Target, a bacterial CN hydrolase domain-containing protein: MKTIKVGAAILNQTPLDWDGNRARIEKVLVEARTQGVSVLCLPEMCICGYGCEDAFLSPGLQETSLAVLAELLPQTRGMVATFGLPILFRNALFNTVCVVVDSQIERFVAKRFLAGDGLHY

Starting binder, a nanobody of 118 residues: EVQLLESGGGEVQPGGSLRLSCAASGFTFSDYIMHWYRQAPGKQREWVSTIFTDGSIIYAESVKGRFTISRDNAKNTLYLQMSSLRAEDTAVYYCARLDLSYDDDEVWGQGTLVTVKP

Co-folded model of the target and the binder:
Amino acid sequence: MKTIKVGAAILNQTPLDWDGNRARIEKVLVEARTQGVSVLCLPEMCICGYGCEDAFLSPGLQETSLAVLAELLPQTRGMVATFGLPILFRNALFNTVCVVVDSQIERFVAKRFLAGDGLHY
Amino acid sequence: EVQLLESGGGEVQPGGSLRLSCAASGFTFSDYIMHWYRQAPGKQREWVSTIFTDGSIIYAESVKGRFTISRDNAKNTLYLQMSSLRAEDTAVYYCARLDLSYDDDEVWGQGTLVTVKP
Repeated sequence: MKTIKVGAAILNQTPLDWDGNRARIEKVLVEARTQGVSVLCLPEMCICGYGCEDAFLSPGLQETSLAVLAELLPQTRGMVATFGLPILFRNALFNTVCVVVDSQIERFVAKRFLAGDGLHY
Repeated sequence: EVQLLESGGGEVQPGGSLRLSCAASGFTFSDYIMHWYRQAPGKQREWVSTIFTDGSIIYAESVKGRFTISRDNAKNTLYLQMSSLRAEDTAVYYCARLDLSYDDDEVWGQGTLVTVKP
């Protein structure tokens, strides 16, 4: 049986501070690699920062979040990492986790949400 | 019934181009995030590209600059324009609708084979 090291990060991300948020994530990715972490869990909404979702159909939020994610993908080589980011789906903004394995997007997963007339379901 | 049907695969020389299509039916295509994946013989399935409902796009590093994903919501069709093809691009290509919610079934097409001759 192989032993794996799992890490979880706590980051003080600033809403919509794309460069700063990316830099803090990059620093954690480097530290995780130095410590031999195989699976790294990054915080909810770590790419755009906490609290931005309420303001937040600003033009370009998803596009910029995805651009930051794309820059981070190569830095996950050899590990599993999860990234929190907002994704627009069916006219609703979701708090999602992107699971990345060895620089490859495996899946986007949102917490379950019943939109619109969900009171009837 | 929700269905995805890929087409456009074939045999091509290195450096060549192909355009893959994925015809969607049974759901409101424009409401969904759509993906391309591929699987080479003996390898795990590999993510290629994703196009989001607002038109945002992301690519795997291995295909960036050579492949272009697009969608035509009026025709319920997803596309993958492939250029500068290499031997390592040989694979069965799949389009997929992978929902974000907990209760969705993954929907995959049957796949279309792309062979880049050595």

The site combined a helical stretch of the target, bearing Q62, L66, L69 and L73, with strands bearing I87, F89, I105 and F108. The target's charged R90, E106, R107 and R112 accompanied this largely hydrophobic surface. Binder residues W47, F52 and I58 covered the helical part, while I33 and L100 met target F89. Numbering is sequential along each chain and follows no antibody scheme. All structures and binding effects described here were computed, not measured.

In the first trial, the binder was altered by Y32→T/D99→L/Y102→P, and its predicted grip on the target stayed about the same. In CDR1, threonine gave up the tyrosine's packing on target F89. In CDR3, L99 only grazed the target, and P102 lost the hydrogen bond and packing with target R112. A new salt bridge from binder D104 to target R90 may have helped compensate. The starting design was retained.

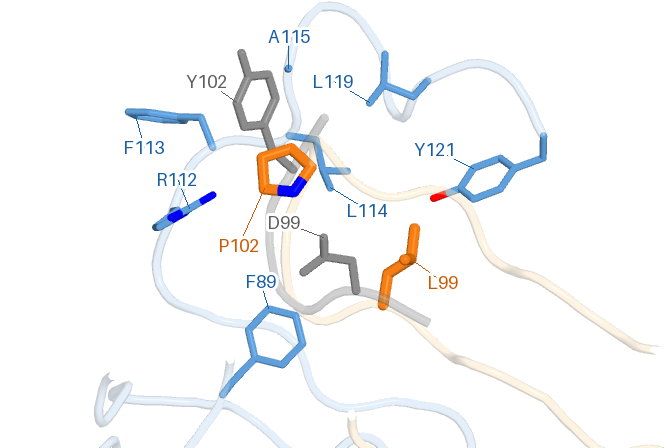
D99→L and Y102→P are shown with target residues including F89 and R112, with old side chains in gray, new ones in orange and target residues in blue. Throughout, dashed lines are the polar contacts of just the one model drawn; the text counts only contacts that most of the models share.

Relative to the starting design, D31→I/D99→Y/E106→Y seemed to leave modelled complex formation unaffected. I31 in CDR1 added a backbone hydrogen bond with target R90. Both new tyrosines made only glancing contact, however, and the salt bridge from binder position 106 to target R107 disappeared. Gains and losses may have cancelled, and the variant was set aside.

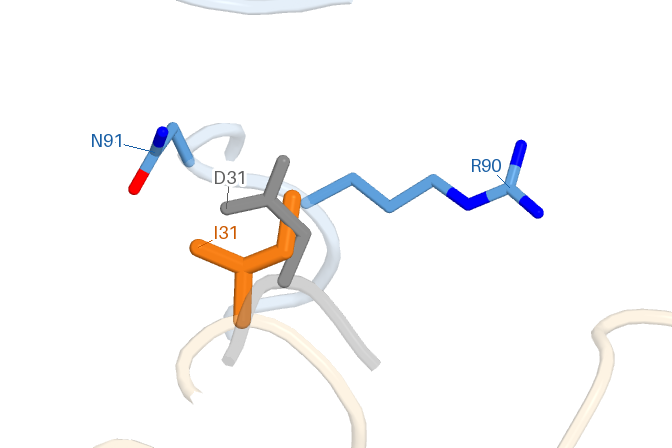
D31→I is shown with target R90 and N91.

Between I33→H/D99→Q and the starting design, the predicted advantage went to the starting design by a large margin. The variant could not be placed reliably on the target, so no new contacts explained the result. Both original residues had rested on target F89. Since position 99 had already tolerated other side chains, suspicion fell on the more polar histidine at 33, although it was not tested alone.

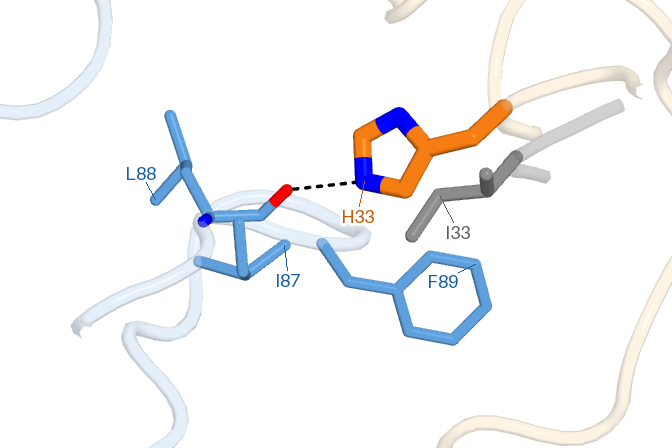
I33→H is shown with target I87, L88 and F89.

In the calculations, L98→W appeared to be neutral. The CDR3 leucine had only brushed target R107, whereas the indole lay against both R107 and F108. Meanwhile, binder D31 lost its packing on target R90, and binder Y102 its packing on target R112. More contact at one position did not improve the whole, and tryptophan was not kept.

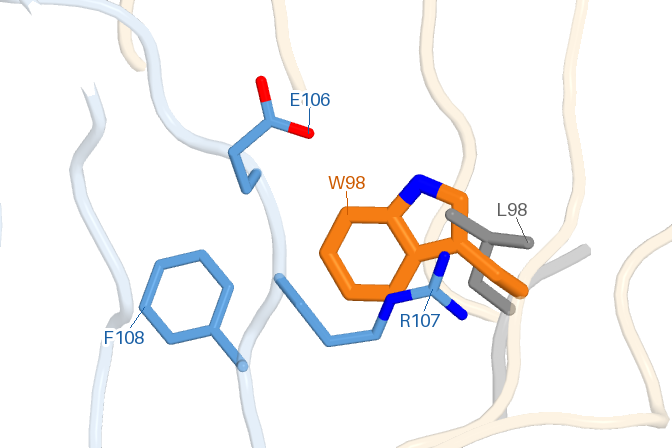
L98→W is shown with target E106, R107 and F108.

When D31→T/L98→I was put into the binder, predicted affinity held. T31 exchanged packing on target R90 for a backbone hydrogen bond, and I98 settled against target R107. Binder D99 gained a salt bridge to target R90, while binder Y102 let go of target R112. The contacts seemed merely redistributed, and the starting design remained the best so far.

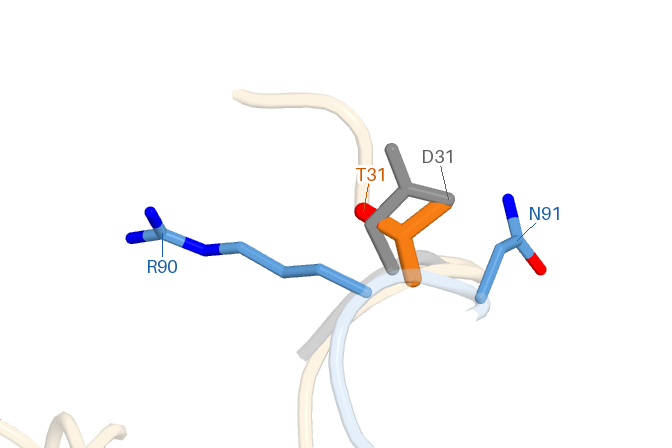
D31→T is shown with target R90 and N91.

After T53→I/S56→W/L100→F, the interface was predicted to be far less stable, and the variant was dropped. No dependable arrangement of the complex emerged. T53 had hydrogen-bonded to the backbone of target L88, S56 had skimmed the helical stretch, and L100 had sat among target I87, F89 and F108. Three larger side chains may have crowded the interface, but none could be blamed individually.

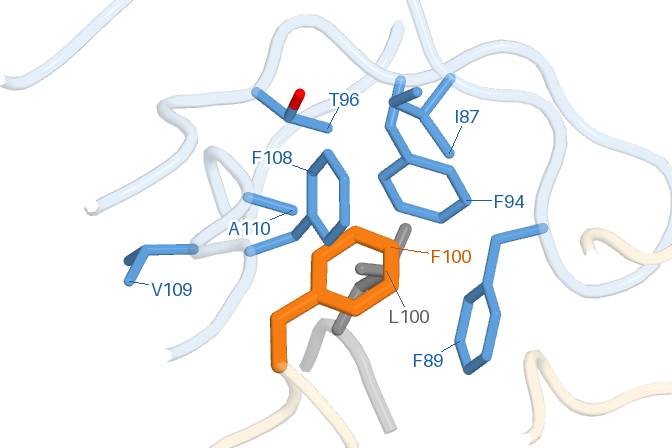
L100→F is shown with target residues including I87, F89, F94 and F108.

Altering the binder by F52→T/D54→R loosened its predicted grip. The CDR2 phenylalanine had spanned target L66, I87 and F108, whereas threonine scarcely reached the surface. R54 lay against target P59 in place of the aspartate's hydrogen bond to target Q62, and binder I33 and T53 also lost contacts. Removal of a ring that joined helix and strands was a plausible cause, though the arginine may have contributed. Neither substitution was kept.

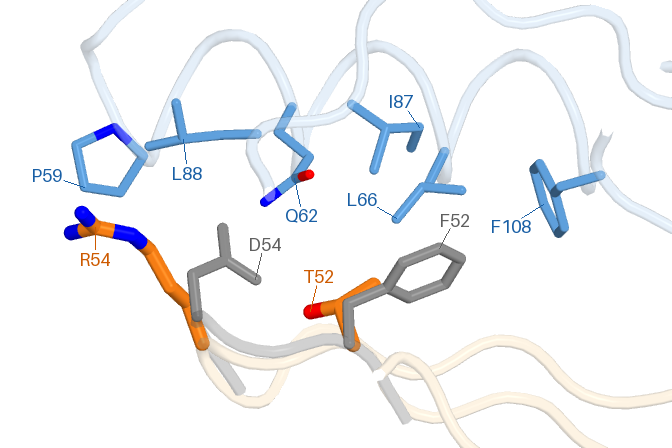
F52→T and D54→R are shown with target residues including P59, Q62, L66, I87 and F108.

Relative to the starting design, S101→E seemed to favor complex formation in the model. The CDR3 serine had made no lasting contact. Glutamate reached target F89 and F94 and formed a salt bridge with target R90, probably because its methylene groups can lie against aromatic rings while its carboxylate meets a cation. Binder Y32 and D99 also engaged that arginine, although binder Y102 released target R112. This variant became the best design so far.

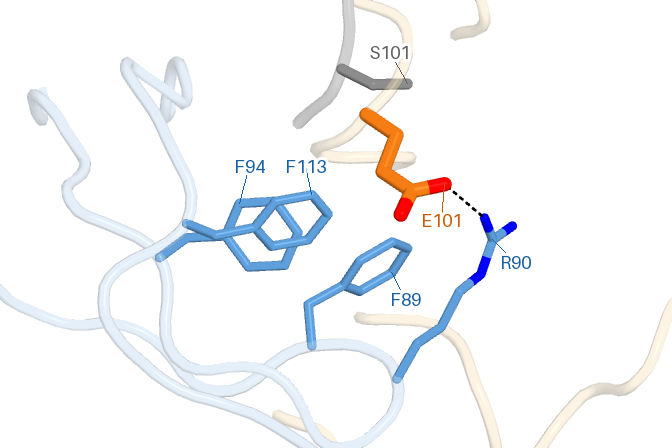
S101→E is shown with target F89, R90, F94 and F113.

Between T53→D/L98→Q and the best design so far, the predicted advantage went to the variant. D53 traded the threonine's hydrogen bond to the backbone of target L88 for one to the backbone of R90, and also rested on target F89. Q98 replaced the leucine's packing on target F108 with a hydrogen bond to its backbone. These polar contacts may have outweighed those that binder Y32 lost with target F89 and R90. Both substitutions were carried forward, their separate shares unknown.

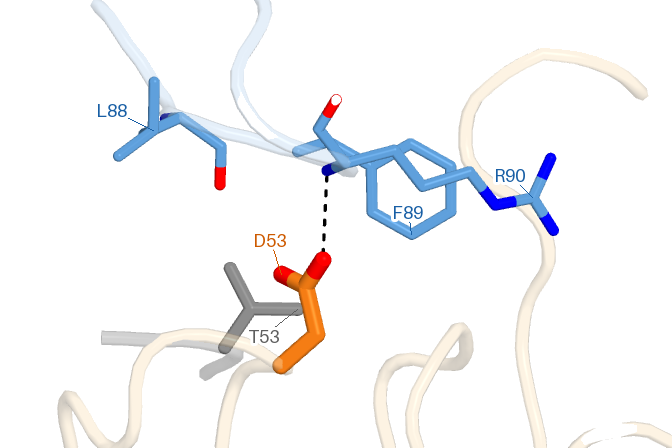
T53→D is shown with target L88, F89 and R90.

As computed, Q98→K appeared to have no net effect on binding. Lysine gave up the bond to the backbone of target F108 and engaged target E106 through both a salt bridge and a hydrogen bond to its backbone. It also brought positive charge close to target R107, which may have offset the attraction. Q98 stayed.

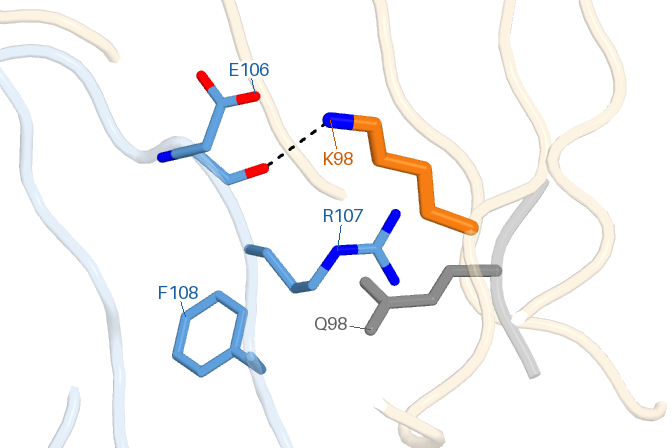
Q98→K is shown with target E106, R107 and F108.

When D54→T/L100→I/E106→K was introduced, predicted affinity rose. T54 preserved the hydrogen bond to target Q62 and added packing on target L88, as suits a side chain with both a hydroxyl and a methyl group. I100 covered less of the target than leucine had, but retained target F89 and F108 and made a backbone hydrogen bond with target A110. Binder K106 switched salt-bridge partners from target R107 to target E106 and bonded to the latter's backbone, while remaining near the like-charged arginine. All three were carried forward, with no way to credit one alone.

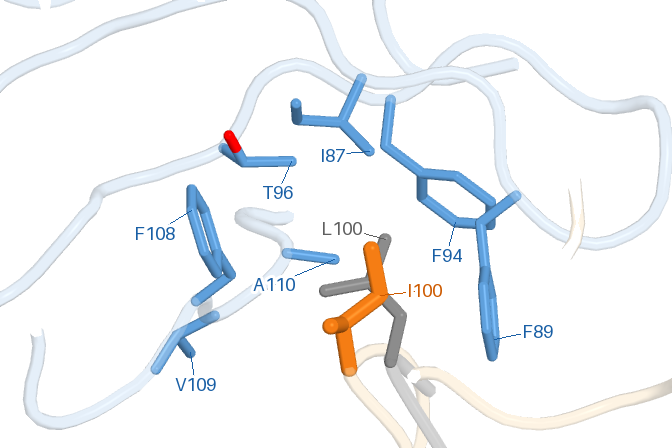
L100→I is shown with target residues including F89, F108 and A110.

The modelled interface after I33→L/Y102→P was plausibly as stable as before. L33 kept hydrophobic contact with target F89 and extended it to F108. P102 leaned on target V109, whereas the tyrosine had only grazed target R112. Binder D99 and E101 lost packing on the target's aromatic rings, perhaps cancelling these gains, and the pair was not adopted.

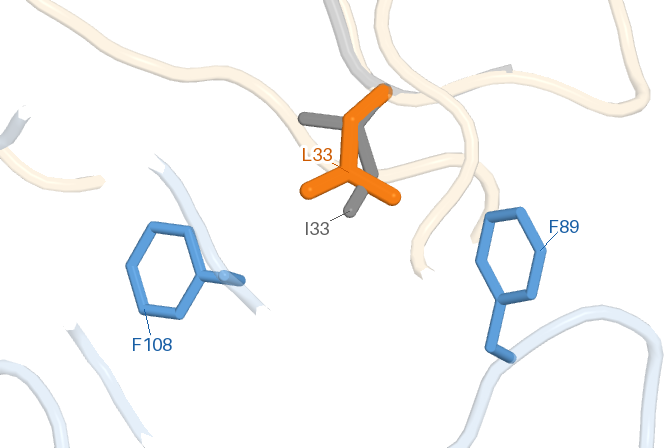
I33→L is shown with target F89 and F108.

The binder was next altered by S56→K/I100→L, which left its predicted grip much as it was. Leucine regained its broad contact with the strands, including target I87, F94 and V109, but lacked the backbone bond with target A110. K56 rested on target E63, forfeiting the serine's hydrogen bonds to target Q62 and E63. Wider packing apparently balanced the lost bonds, and S56 and I100 remained.

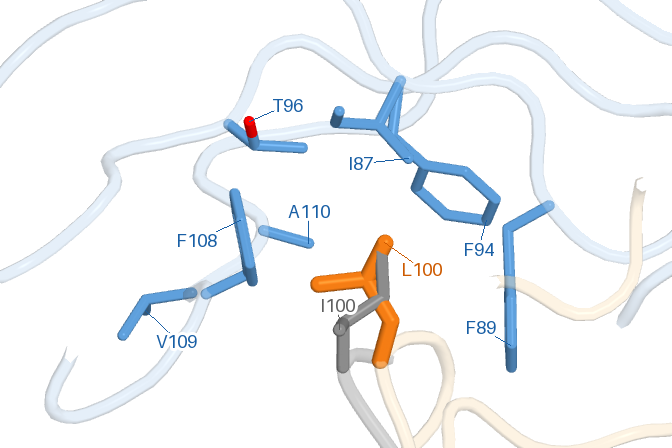
I100→L is shown with target residues including I87, F94, V109 and A110.

Relative to the best design so far, D104→Y/D105→Q was predicted to leave complex formation about unchanged. Y104 retained the backbone hydrogen bond to target R107 and replaced the salt bridge with packing on target V109. Binder position 105 hardly met the target in either form. Neither negative charge seemed essential, but the variant was not taken forward.

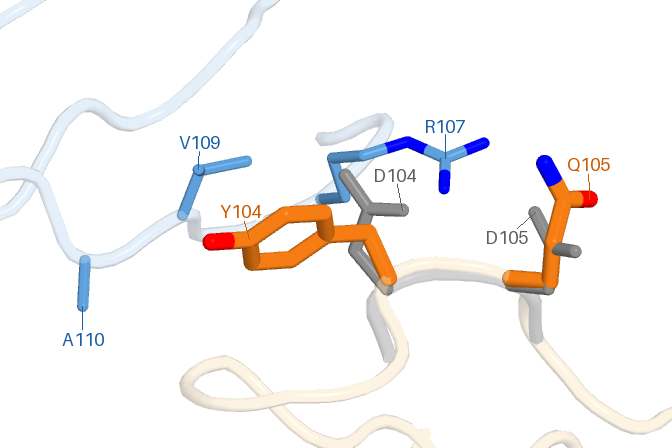
D104→Y and D105→Q are shown with target R107, V109 and A110.

Between D31→W/D104→W and the best design so far, predicted binding was a tie. W31 reproduced the aspartate's contacts with target R90. W104 behaved like the earlier tyrosine, losing the salt bridge to target R107 and gaining target V109. Both positions hydrogen-bonded through the backbone, which may explain their tolerance of very different side chains. The aspartates were retained.

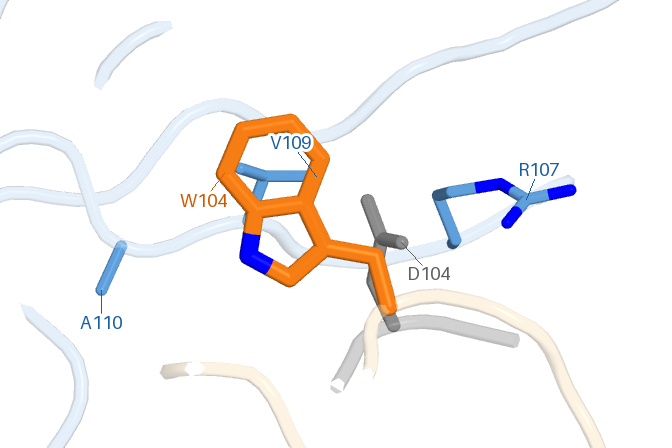
D104→W is shown with target R107, V109 and A110.

In the calculations, Y32→D/T54→F/I100→F appeared to compromise binding. D32 gained a salt bridge to target R90, but binder D99 lost its own. F54 kept contact with target L88 without the hydrogen bond to target Q62. F100 spread across the strands, while binder E101 lost contact with target F94. Both variants with phenylalanine at 100 thus fared poorly, as did both that replaced the hydrogen-bonding residue at 54 with a bulky one, though neither change was isolated. The variant was discarded.

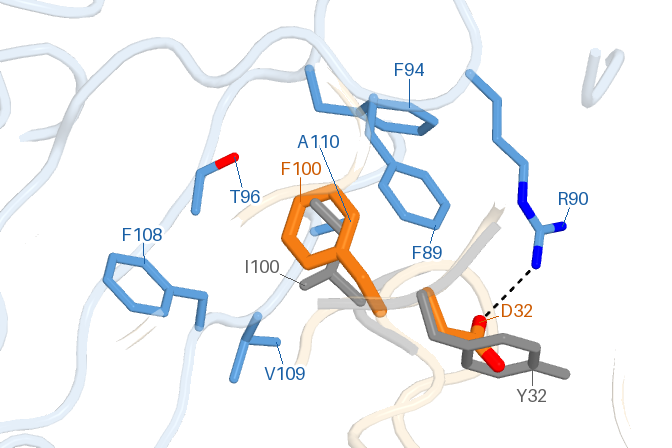
I100→F and Y32→D are shown with target residues including F89, R90, F94 and F108.

When D99→N was put into the binder, predicted affinity held. The neutral amide preserved packing on target F89 but lost the salt bridge to target R90. As a lone substitution, it suggested that this ion pair contributed little net stability. D99 was kept.

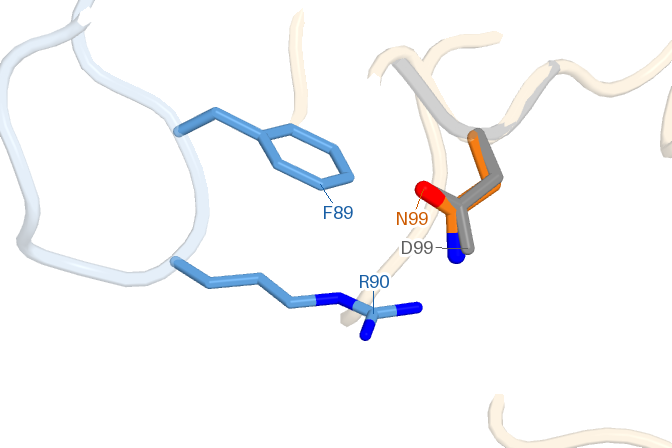
D99→N is shown with target F89 and R90.

The best design overall carried T53→D/D54→T/L98→Q/L100→I/S101→E/E106→K. It had a confidently modelled interface and was predicted to bind far better than the starting design.

Final sequence: EVQLLESGGGEVQPGGSLRLSCAASGFTFSDYIMHWYRQAPGKQREWVSTIFDTGSIIYAESVKGRFTISRDNAKNTLYLQMSSLRAEDTAVYYCARQDIEYDDDKVWGQGTLVTVKP

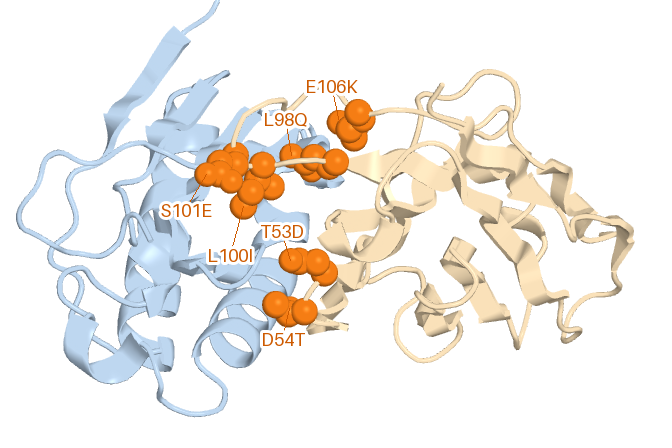
The whole final complex is shown with the target in pale blue, the binder in pale orange and the side chains that differ from the start as orange spheres.

The predictions favored a binder with a hydrophobic center: an aromatic ring at 52 spanning target L66, I87 and F108, and isoleucine or leucine at 33 and 100 against target F89. Binder W47 and I58 covered the helical stretch but were never varied. Around this center, the clearest preference was for glutamate over serine at 101, near target F89, R90 and F94. Aspartate at 53, glutamine or lysine at 98 and lysine at 106, all bonding to the target's backbone, were favored in combinations, as was threonine at 54 facing target Q62.

Binder positions 31, 99, 102 and 104 tolerated varied side chains, and an added contact or salt bridge did not in itself ensure a predicted gain. The changes to avoid, each seen only alongside other substitutions, were histidine at 33, loss of the ring at 52, bulky residues at 53 or 54, tryptophan at 56 and phenylalanine at 100.